The surface that this nanobody covers is a strand near the start of the target chain, the helix lying beside it, and the loops at their ends. The target is a STAS domain-containing protein from Magnetospirillum, and the sequence used may be just one domain of it.

Target sequence: MDGGIVICLTGRVDYAAVGSFTSIIETAQELSPKRLLVDMTQVSGIDSVGFGLMIMLREALPTAQIVLSGAEGVAKRLLGLFDASSLFEIRE

Starting nanobody: QVQLVESGGGVVQAGGSLRLSCAASGSLSGASTMAWYRQAPGNVRRLVAAIRVGDGSTNYEDSVRGRFTISRDNAENTVSLQMNSLKPEDTAIYYCNVAWIGPNGRYTINSWGQGTQVTVSS

This is the structural model for those sequences.
């Protein structure tokens, strides 16, 4: 948070989010952060399409440190199933 | 990369005034809002005042309305908070924020400054 950017996600991260998520990715690329935190405290769900959007974010910012923070419940379990820690730093 | 640097904080007697300033380095292209938040010890960070980049409209927390004024200098990429009639309950760390709000308001990107301490002694 200090001097970096925070991406705040709300609701589901799935097929319906493609337009909104890709717009956020484009803005994040323009900002060119060294570190970004993805705040998932208000995420209600994620599926394989949604995780694909997270992979697009990783690839769009290949040198940035990306931290996923605050996922709970079903979203947290699905991040585990997708092996998100292999691509992202995971924080409670 | 956008970086925000706050200045103008300090210690002041109740009834006094302070002016906070936030300078942005880097591009603010596409930014939706600039704002000041504050966080008192043991509390969550809360909005104090915001200004919309597009039309300059402002919004204030009720407890500061009439005492605080947010303003923006487009040429300098700065946002300021004039704080008058300060009270001890205004004591907090004040944070500068710039937000990019995505389509339909679902997802946002936020950039934050490091914060500047304001202490109002009684």
């Amino acid at each position: 948070m200090d001097g970096g950017i925070v991406i705040c996600l709300t609701g589901r991260v799935d097929y319906a989010a493609v337009g909104s998520f890709t717009s956020i990715i484009e803005t994040a690329q323009e900002l060119s952060p060294k570190r970004l935190l993805v705040d998932m405290t208000q995420v209600s769900g994620i599926d394989s399409v949604g995780f694909g959007l997270m992979i697009m974010l990783r690839e769009a910012l290949p040198t940035a440190q990306i931290v996923l923070s605050g996922a709970e419940g079903v979203a947290k379990r699905l991040l585990g199933l997708f092996d998100a820690s292999s691509l992202f730093e995971i924080r409670e | 990369q956008v970086q925000l640097v706050e200045s103008g904080g300090g210690v002041v007697q109740a009834g006094g005034s302070l002016r906070l300033s936030c300078a942005a380095s880097g591009s603010l292209s596409g930014a939706s809002t600039m704002a000041w938040y504050r966080q008192a010890p043991g509390n969550v960070r809360r909005l104090v005042a915001a200004i919309r980049v597009g039309d300059g409209s402002t919004n204030y927390e009720d407890s500061v309305r009439g005492r605080f004024t947010i303003s923006r200098d487009n040429a300098e990429n700065t946002v300021s908070l004039q704080m008058n009639s300060l009270k001890p309950e205004d004591t907090a760390i004040y944070y500068c924020n710039v937000a990019w709000i995505g389509p339909n308001g679902r997802y946002t990107i936020n950039s934050w400054g490091q914060g500047t301490q304001v202490t109002v002694s009684s």

All structures here are models, and every effect on binding comes from a calculation rather than an experiment. Residues are numbered sequentially along each chain, not by an antibody scheme.

At the outset, the binder's CDR3 loop runs alongside the target strand, with binder Thr108 and Asn110 hydrogen-bonded, backbone to backbone, to target Cys8 and Val6. Binder Trp100, Pro103, Tyr107 and Ile109 rest against the helix, while Gln1 of the binder's framework meets the helix end and the following loop. Each design is compared with the parent sequence, meaning the best one so far, and its edits are kept only if it ranks higher.

What does p.Ser111Gly do to predicted binding?

It is expected to hurt a great deal. Binder Ser111, in CDR3, only grazes target Gly4, yet with glycine there the nanobody cannot be placed reliably on the target. So faint a contact does not explain so large a loss. One possibility is that glycine's flexibility loosens the adjoining stretch that pairs with the target strand.

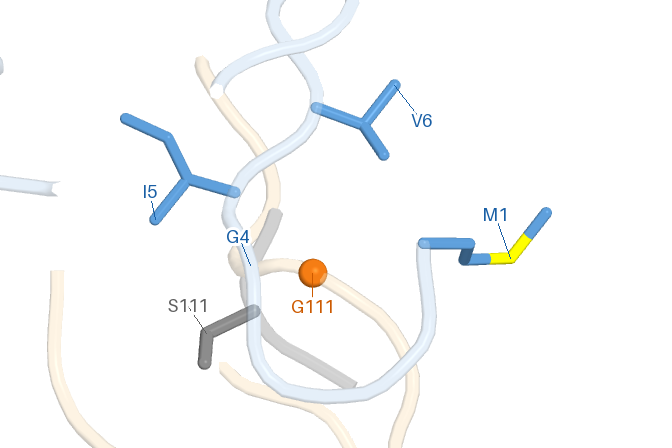
The p.Ser111Gly variant is laid onto the parent's pose near target Met1, Gly4, Ile5 and Val6, with the old side chain gray, the new one orange and target residues blue, as in all close-ups. In every panel, a dashed line is a polar contact in that particular model; a bond that most other predictions lack is treated as absent in the text.

How does p.Asn104Gly/p.Asn110Arg compare with the parent sequence?

It ranks lower. Binder position 104 has no lasting contact with the target as either residue, and Arg110 keeps the backbone bond to target Val6. Elsewhere, binder Arg106 reaches target Ala17 and binder Ile109 reaches target Ile7, but binder Gln1 loses its backbone bond to target Leu31. The drop cannot be assigned to either edit alone.

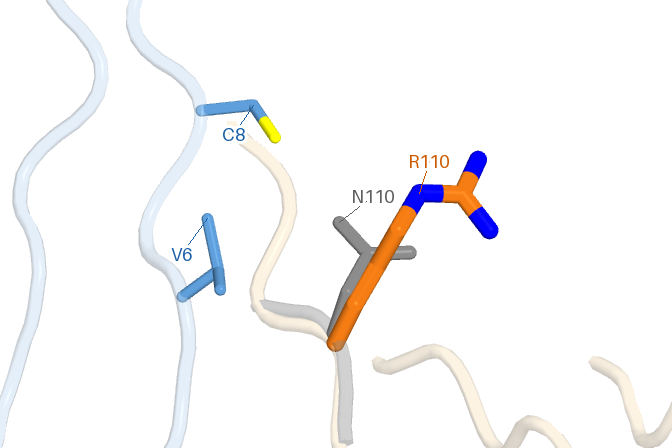
The p.Asn110Arg edit is shown with target Val6 and Cys8.

What follows from p.Trp100Ile/p.Asn110Leu, which puts two aliphatic side chains into CDR3?

The result is a far poorer predicted binder. Binder Trp100 lies against target Thr27 and Leu31, whereas isoleucine just brushes Thr27. Binder Leu110 keeps the backbone bond to target Val6 and also leans on that residue, but binder Arg106 loses its hydrogen bond to target Thr10. Removing the broad ring from the helix is a plausible cause, though the edits are not separated.

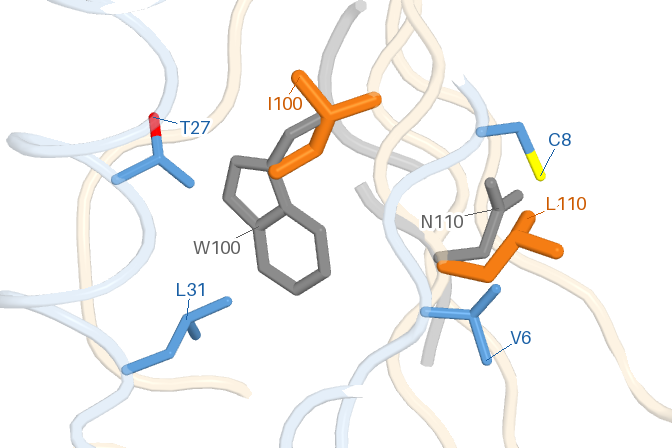
The p.Trp100Ile/p.Asn110Leu edits appear with target Val6, Cys8, Thr27 and Leu31.

Where does p.Thr108Leu rank?

It is about level with the parent sequence and is not kept. Threonine and leucine make the same backbone bond to target Cys8, an interaction that needs no particular side chain. The surrounding changes, including binder Val2 taking over from Gln1 in bonding to target Leu31, bring no net gain.

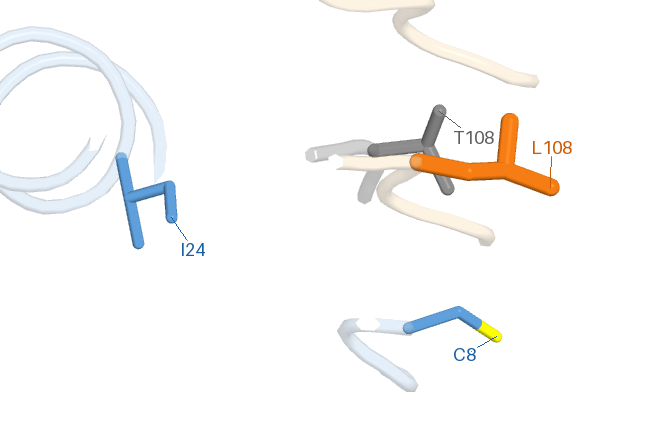
The p.Thr108Leu edit is drawn with target Cys8 and Ile24.

What is the effect of p.Arg106Tyr/p.Thr108Val?

The pair is predicted to be helpful, and this design becomes the parent sequence. Binder Arg106 offers only a backbone hydrogen bond to target Thr10. Tyr106 pairs with that residue's backbone, settles against target Thr10, Gly11, Arg12, Ala17 and Ser20, and hydrogen-bonds to the backbone of Arg12. A flat ring with a polar tip seems well suited to this corner between loop and helix.

Binder Val108, a residue type that favors strands, preserves the bond to target Cys8. Binder Val2 replaces Gln1 at target Leu31, and binder Ser27 gains a hydrogen bond to target Glu30. The contacts point toward the tyrosine, but this design alone cannot divide the credit.

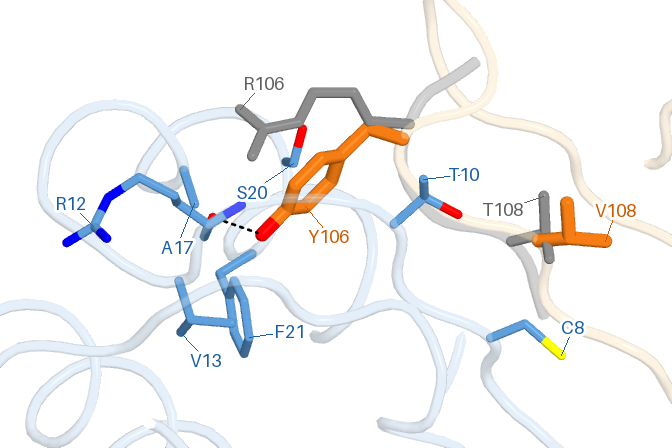
The p.Arg106Tyr/p.Thr108Val edits are shown among target Cys8, Thr10, Arg12, Ala17 and Ser20.

Does p.Asn110His change the ranking?

Yes, the design ranks higher, and His110 is carried forward. Both residues make the same backbone bond to target Val6, so the contacts leave the gain unexplained.

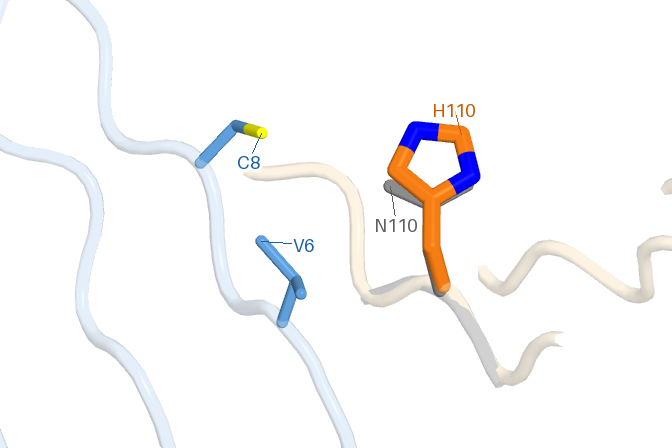
The p.Asn110His edit sits beside target Val6 and Cys8.

How does p.Trp100Ile/p.His110Glu fare?

It is a poorer predicted binder. Binder Ile100 again gives up target Leu31 and only skims Thr27, while binder Glu110 maintains the backbone bond to target Val6. Reduced coverage of the helix is the visible change, but the design also removes the favorable histidine, so either edit may contribute.

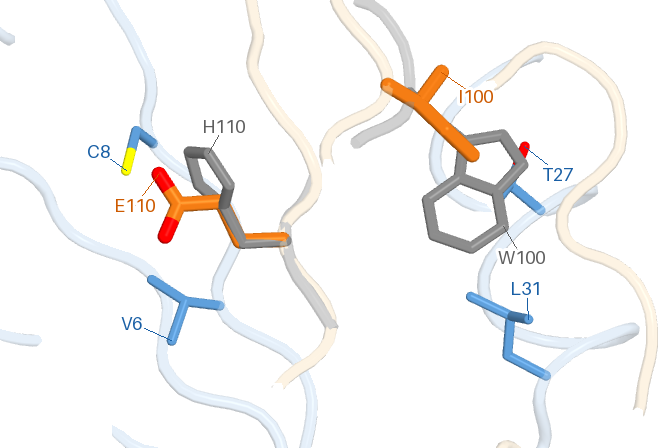
The p.Trp100Ile/p.His110Glu edits are drawn with target Val6, Cys8, Thr27 and Leu31.

What happens when p.Tyr107Ile swaps a ring for a branched side chain?

The design ranks far lower. In the current parent sequence, binder Tyr107 lies along target Ser20, Ser23 and Ile24 on the helix. Isoleucine keeps Ser20 and Ile24 and adds target Leu9 and Phe21, but leaves Ser23. Next door, binder Tyr106 stops resting on target Thr10 and Gly11. The new hydrophobic contacts apparently cannot replace the fit of the two neighboring tyrosines.

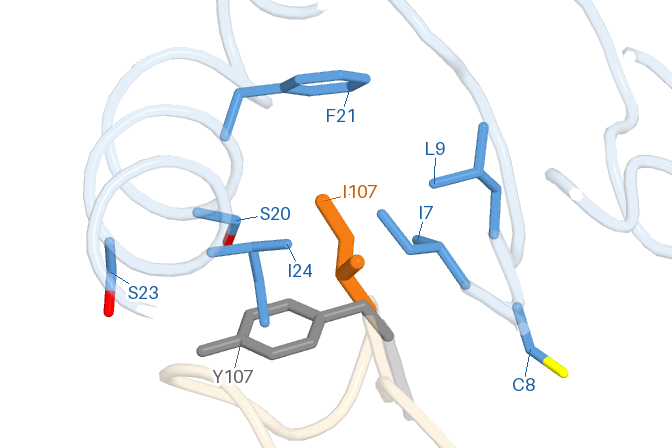
The p.Tyr107Ile edit appears with target Leu9, Ser20, Phe21, Ser23 and Ile24.

What does p.Trp100Phe, an exchange of aromatic residues, do?

It is predicted to be harmless but brings no advantage, so tryptophan stays. Phenylalanine covers the same target residues, Thr27 and Leu31, and binder Gln1 gains a hydrogen bond to the backbone of target Lys34. This suggests that an aromatic face is what counts here, and that tryptophan's second ring is dispensable.

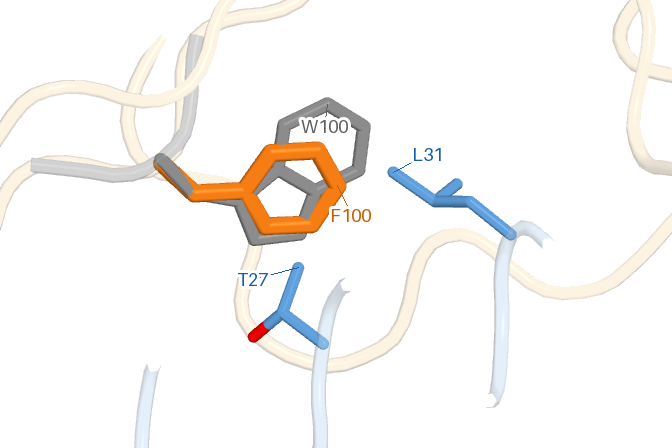
The p.Trp100Phe edit is shown with target Thr27 and Leu31.

How does the negative charge of p.Asn104Asp affect the design?

The edit is expected to help, and it joins the parent sequence. Neither residue holds a consistent contact with the target, and the only addition is a distant one, between binder Gln1 and target Pro33. Aspartate might influence the shape of CDR3 or act through longer-range electrostatics, but the contacts do not establish a reason.

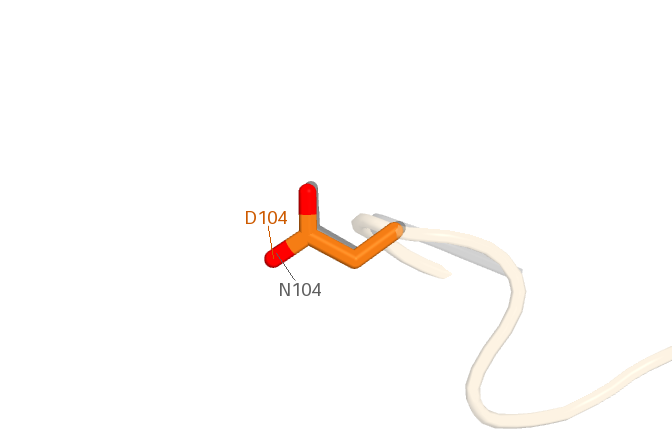
The p.Asn104Asp edit is shown with no target residue near enough to draw.

Where does p.Tyr107Met leave the design?

It ranks lower. The flexible, nonpolar methionine touches target Leu9, Ser20, Phe21 and Ile24, but misses Ser23, which tyrosine reaches. Binder Pro103 and Asp104 gain contacts with the helix, while binder Tyr106 loses target Gly11 and binder Val2 loses its bond to target Leu31. Hydrophobic character alone seems insufficient at this position.

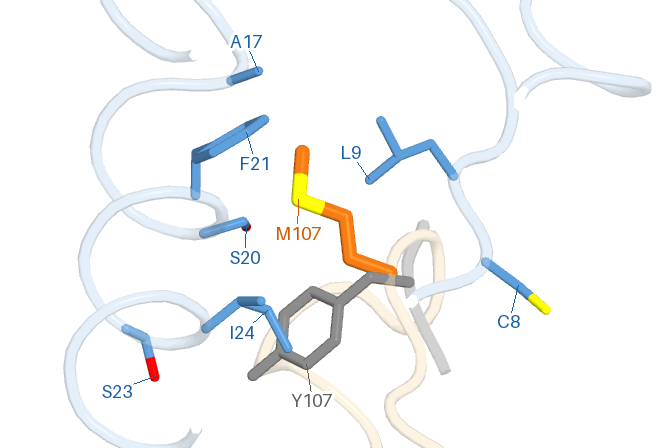
The p.Tyr107Met edit is drawn among target Leu9, Ser20, Phe21, Ser23 and Ile24.

What is predicted for p.Tyr106Val?

It is expected to hurt badly. Valine retains the backbone pairing with target Thr10, but loses the ring's contacts with target Thr10, Gly11, Arg12, Ala17 and Ser20, along with the hydrogen bond to Arg12. This single edit isolates the value of the Tyr106 side chain and supports the idea that it contributes to the earlier gain.

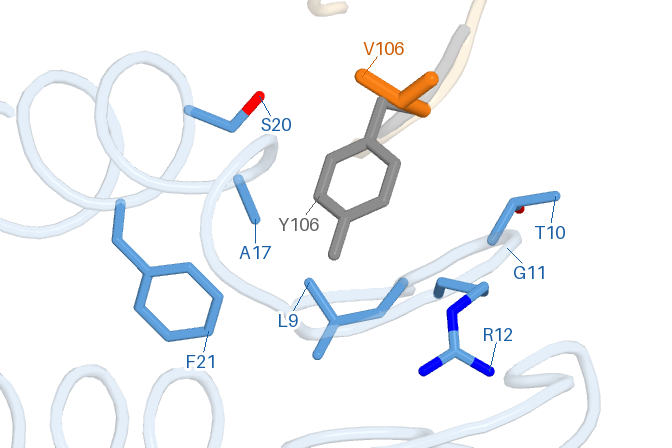
The p.Tyr106Val edit appears with target Thr10, Gly11, Arg12, Ala17 and Ser20.

How does p.Ser111Arg, with its long, charged side chain, compare?

It gives a poorer predicted binder. Where serine only skims target Gly4 and Ile5, arginine lies against both and hydrogen-bonds to the backbones of target Gly3 and Gly4. Meanwhile, binder Gln1 loses touch with target Ser32 and Pro33. The larger residue may win its contacts at the expense of the binder's N-terminus.

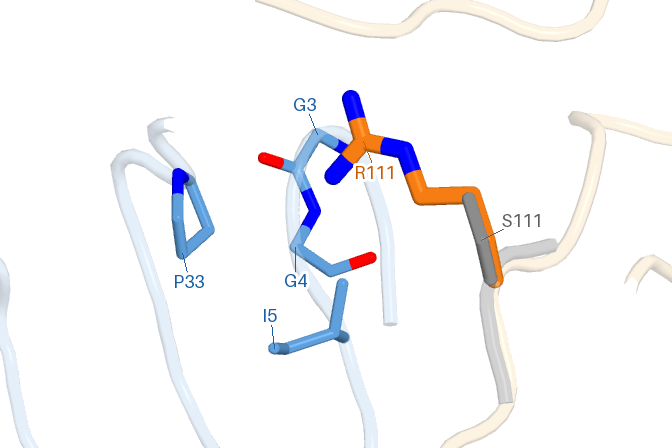
The p.Ser111Arg edit is shown with target Gly3, Gly4, Ile5 and Pro33.

What comes of p.Tyr107Arg?

It is predicted to be very harmful. Arginine forms hydrogen bonds to target Ser20 and the backbone of Thr10, but gives up tyrosine's contact with target Ser23 and sits among target Leu9, Phe21 and Ile24. Placing a charge in such nonpolar surroundings probably costs more than the bonds return. Binder Gln1 and Val2 also lose contacts around the helix end.

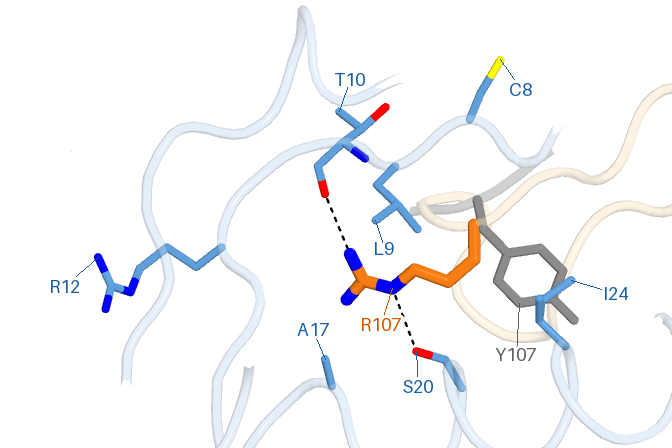
The p.Tyr107Arg edit is drawn with target Leu9, Thr10, Ser20 and Ile24.

How does p.Trp100Ala/p.Val108Tyr rank?

It ranks far lower. In the parent sequence, binder Trp100 covers target Thr27 and Leu31 and binder Val108 pairs with target Cys8, but the variant yields no trustworthy arrangement from which to read new contacts. Losing the aromatic face at position 100 would fit the earlier results, although a bulky tyrosine at 108 could also interfere.

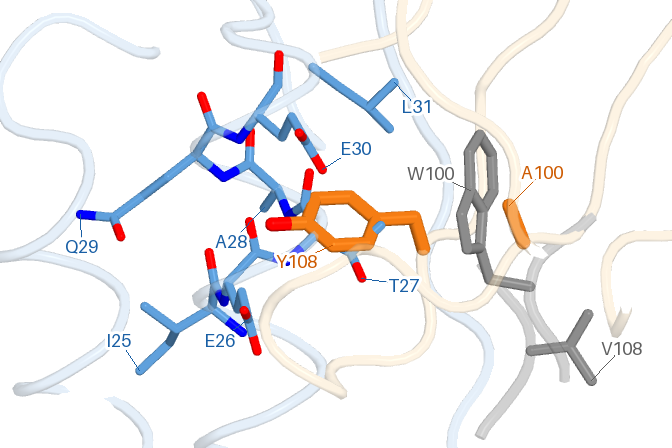
The p.Trp100Ala/p.Val108Tyr variant is overlaid on the parent's pose, with target Ile25 through Leu31.

What does the combination p.Trp100Asp/p.Ser111Phe produce?

It produces a much poorer predicted binder. The short, charged Asp100 leaves target Thr27 and Leu31 and finds no stable partner. Binder Phe111 reaches further than serine, lying against target Ile5 and Leu31, but binder Gln1 loses target Ser32 and Pro33, and binder Val2 loses its backbone bond to Leu31. An uncovered helix and a crowded binder N-terminus are both plausible causes.

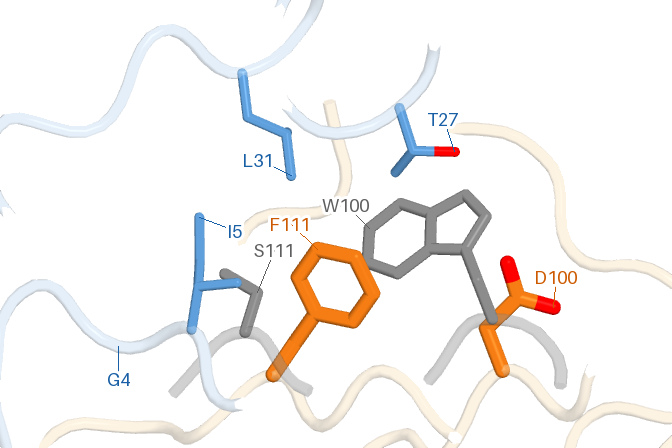
The p.Trp100Asp/p.Ser111Phe edits appear with target Gly4, Ile5, Thr27 and Leu31.

What is the outcome of p.Tyr107Phe/p.Ile109Leu?

The pair is expected to hurt. Binder Phe107 trades target Ser23 for Leu9, Ala17 and Phe21. Binder Leu109 keeps isoleucine's contacts with target Ile7, Ile24 and Thr27 and adds Ile5, Ala28 and Leu31. However, binder Tyr106 loses its hold on target Gly11 and Arg12, including the hydrogen bond. That loss may outweigh the wider hydrophobic contact, though neither edit can be singled out.

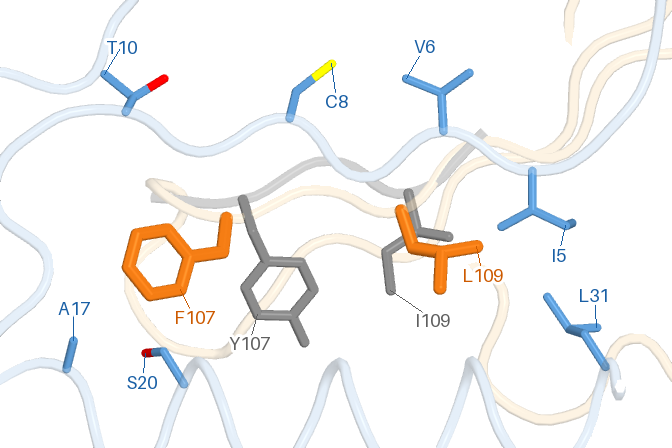
The p.Tyr107Phe/p.Ile109Leu edits are shown with target Ile5, Cys8, Ala17, Ser20 and Leu31.

How does a neutral, polar side chain fare in p.Tyr107Gln?

The design ranks much lower. Glutamine touches target Leu9, Ser20 and Ile24 and hydrogen-bonds to Ser20, but lacks tyrosine's contact with Ser23. Once more, binder Tyr106 comes away from target Gly11 and Arg12. An added hydrogen bond appears to be a poor substitute for the ring and its support of the neighboring residue.

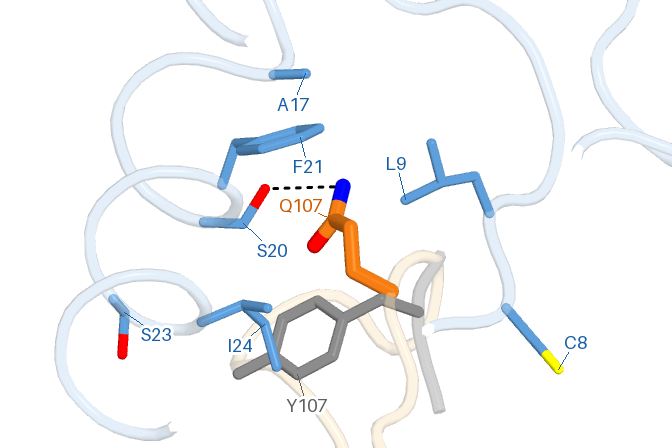
The p.Tyr107Gln edit is drawn with target Leu9, Ser20, Ser23 and Ile24.

What happens with the small side chain of p.Tyr107Ala?

The edit is predicted to be strongly harmful. Of tyrosine's partners on the target helix, alanine retains only Ile24. Binder Pro103 picks up target Ser20, and the backbone bond to target Leu31 passes from binder Val2 back to Gln1. A methyl group is probably too small to cover this part of the helix.

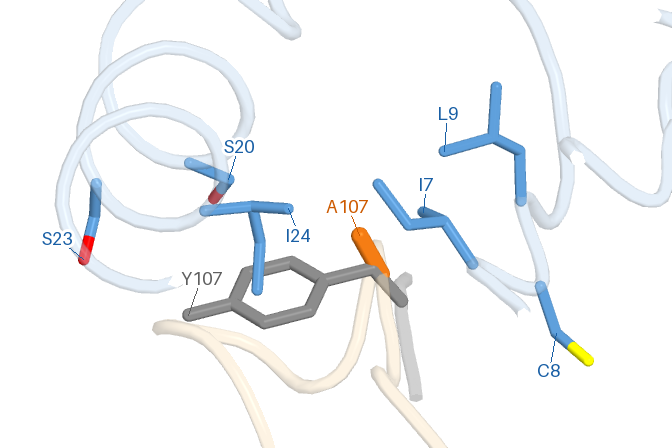
The p.Tyr107Ala edit appears with target Leu9, Ser20, Ser23 and Ile24.

The best design overall carries p.Asn104Asp/p.Arg106Tyr/p.Thr108Val/p.Asn110His. It ranks far higher than the starting nanobody, and its interface is modelled with confidence.

Final sequence: QVQLVESGGGVVQAGGSLRLSCAASGSLSGASTMAWYRQAPGNVRRLVAAIRVGDGSTNYEDSVRGRFTISRDNAENTVSLQMNSLKPEDTAIYYCNVAWIGPDGYYVIHSWGQGTQVTVSS

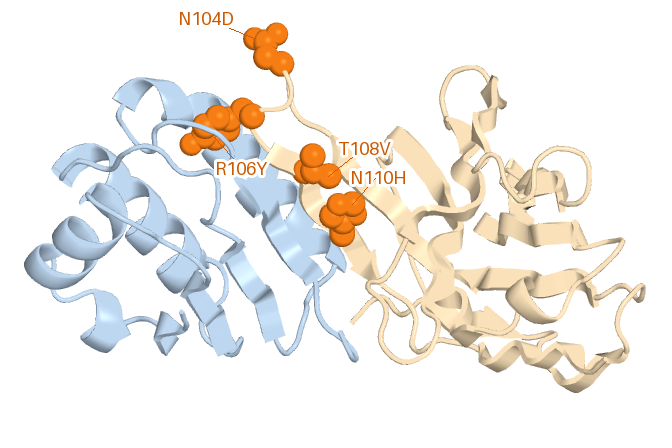
The whole final complex is shown with the target pale blue, the binder pale orange and the side chains that differ from the start as orange spheres.

The predictions favor a binder whose CDR3 pairs with the target strand while laying large side chains on the helix. Binder positions 106, 108 and 110 supply backbone bonds to target Thr10, Cys8 and Val6. Tyrosine is preferred at 106, where it also fills the corner between loop and helix. Threonine, leucine and valine all preserve the pairing at 108. Histidine at 110 and aspartate at 104 each outrank asparagine, for reasons the contacts do not reveal.

Against the helix, the models favor tyrosine at binder position 107 over every replacement tried, and an aromatic residue, tryptophan or phenylalanine, at binder position 100 to cover target Thr27 and Leu31. Binder Ile109 provides a hydrophobic bridge between strand and helix, while binder Gln1 and Val2 hold the helix end and the loop beyond it.

The predictions argue against removing either tyrosine and against replacing binder Ser111 with glycine or a bulky residue. Nonaromatic residues at binder position 100 also look unfavorable, although that evidence comes only from paired edits. Extra contacts at an edited position are no assurance of better predicted binding, especially when binder Tyr106 or the binder's N-terminus loses contacts in exchange.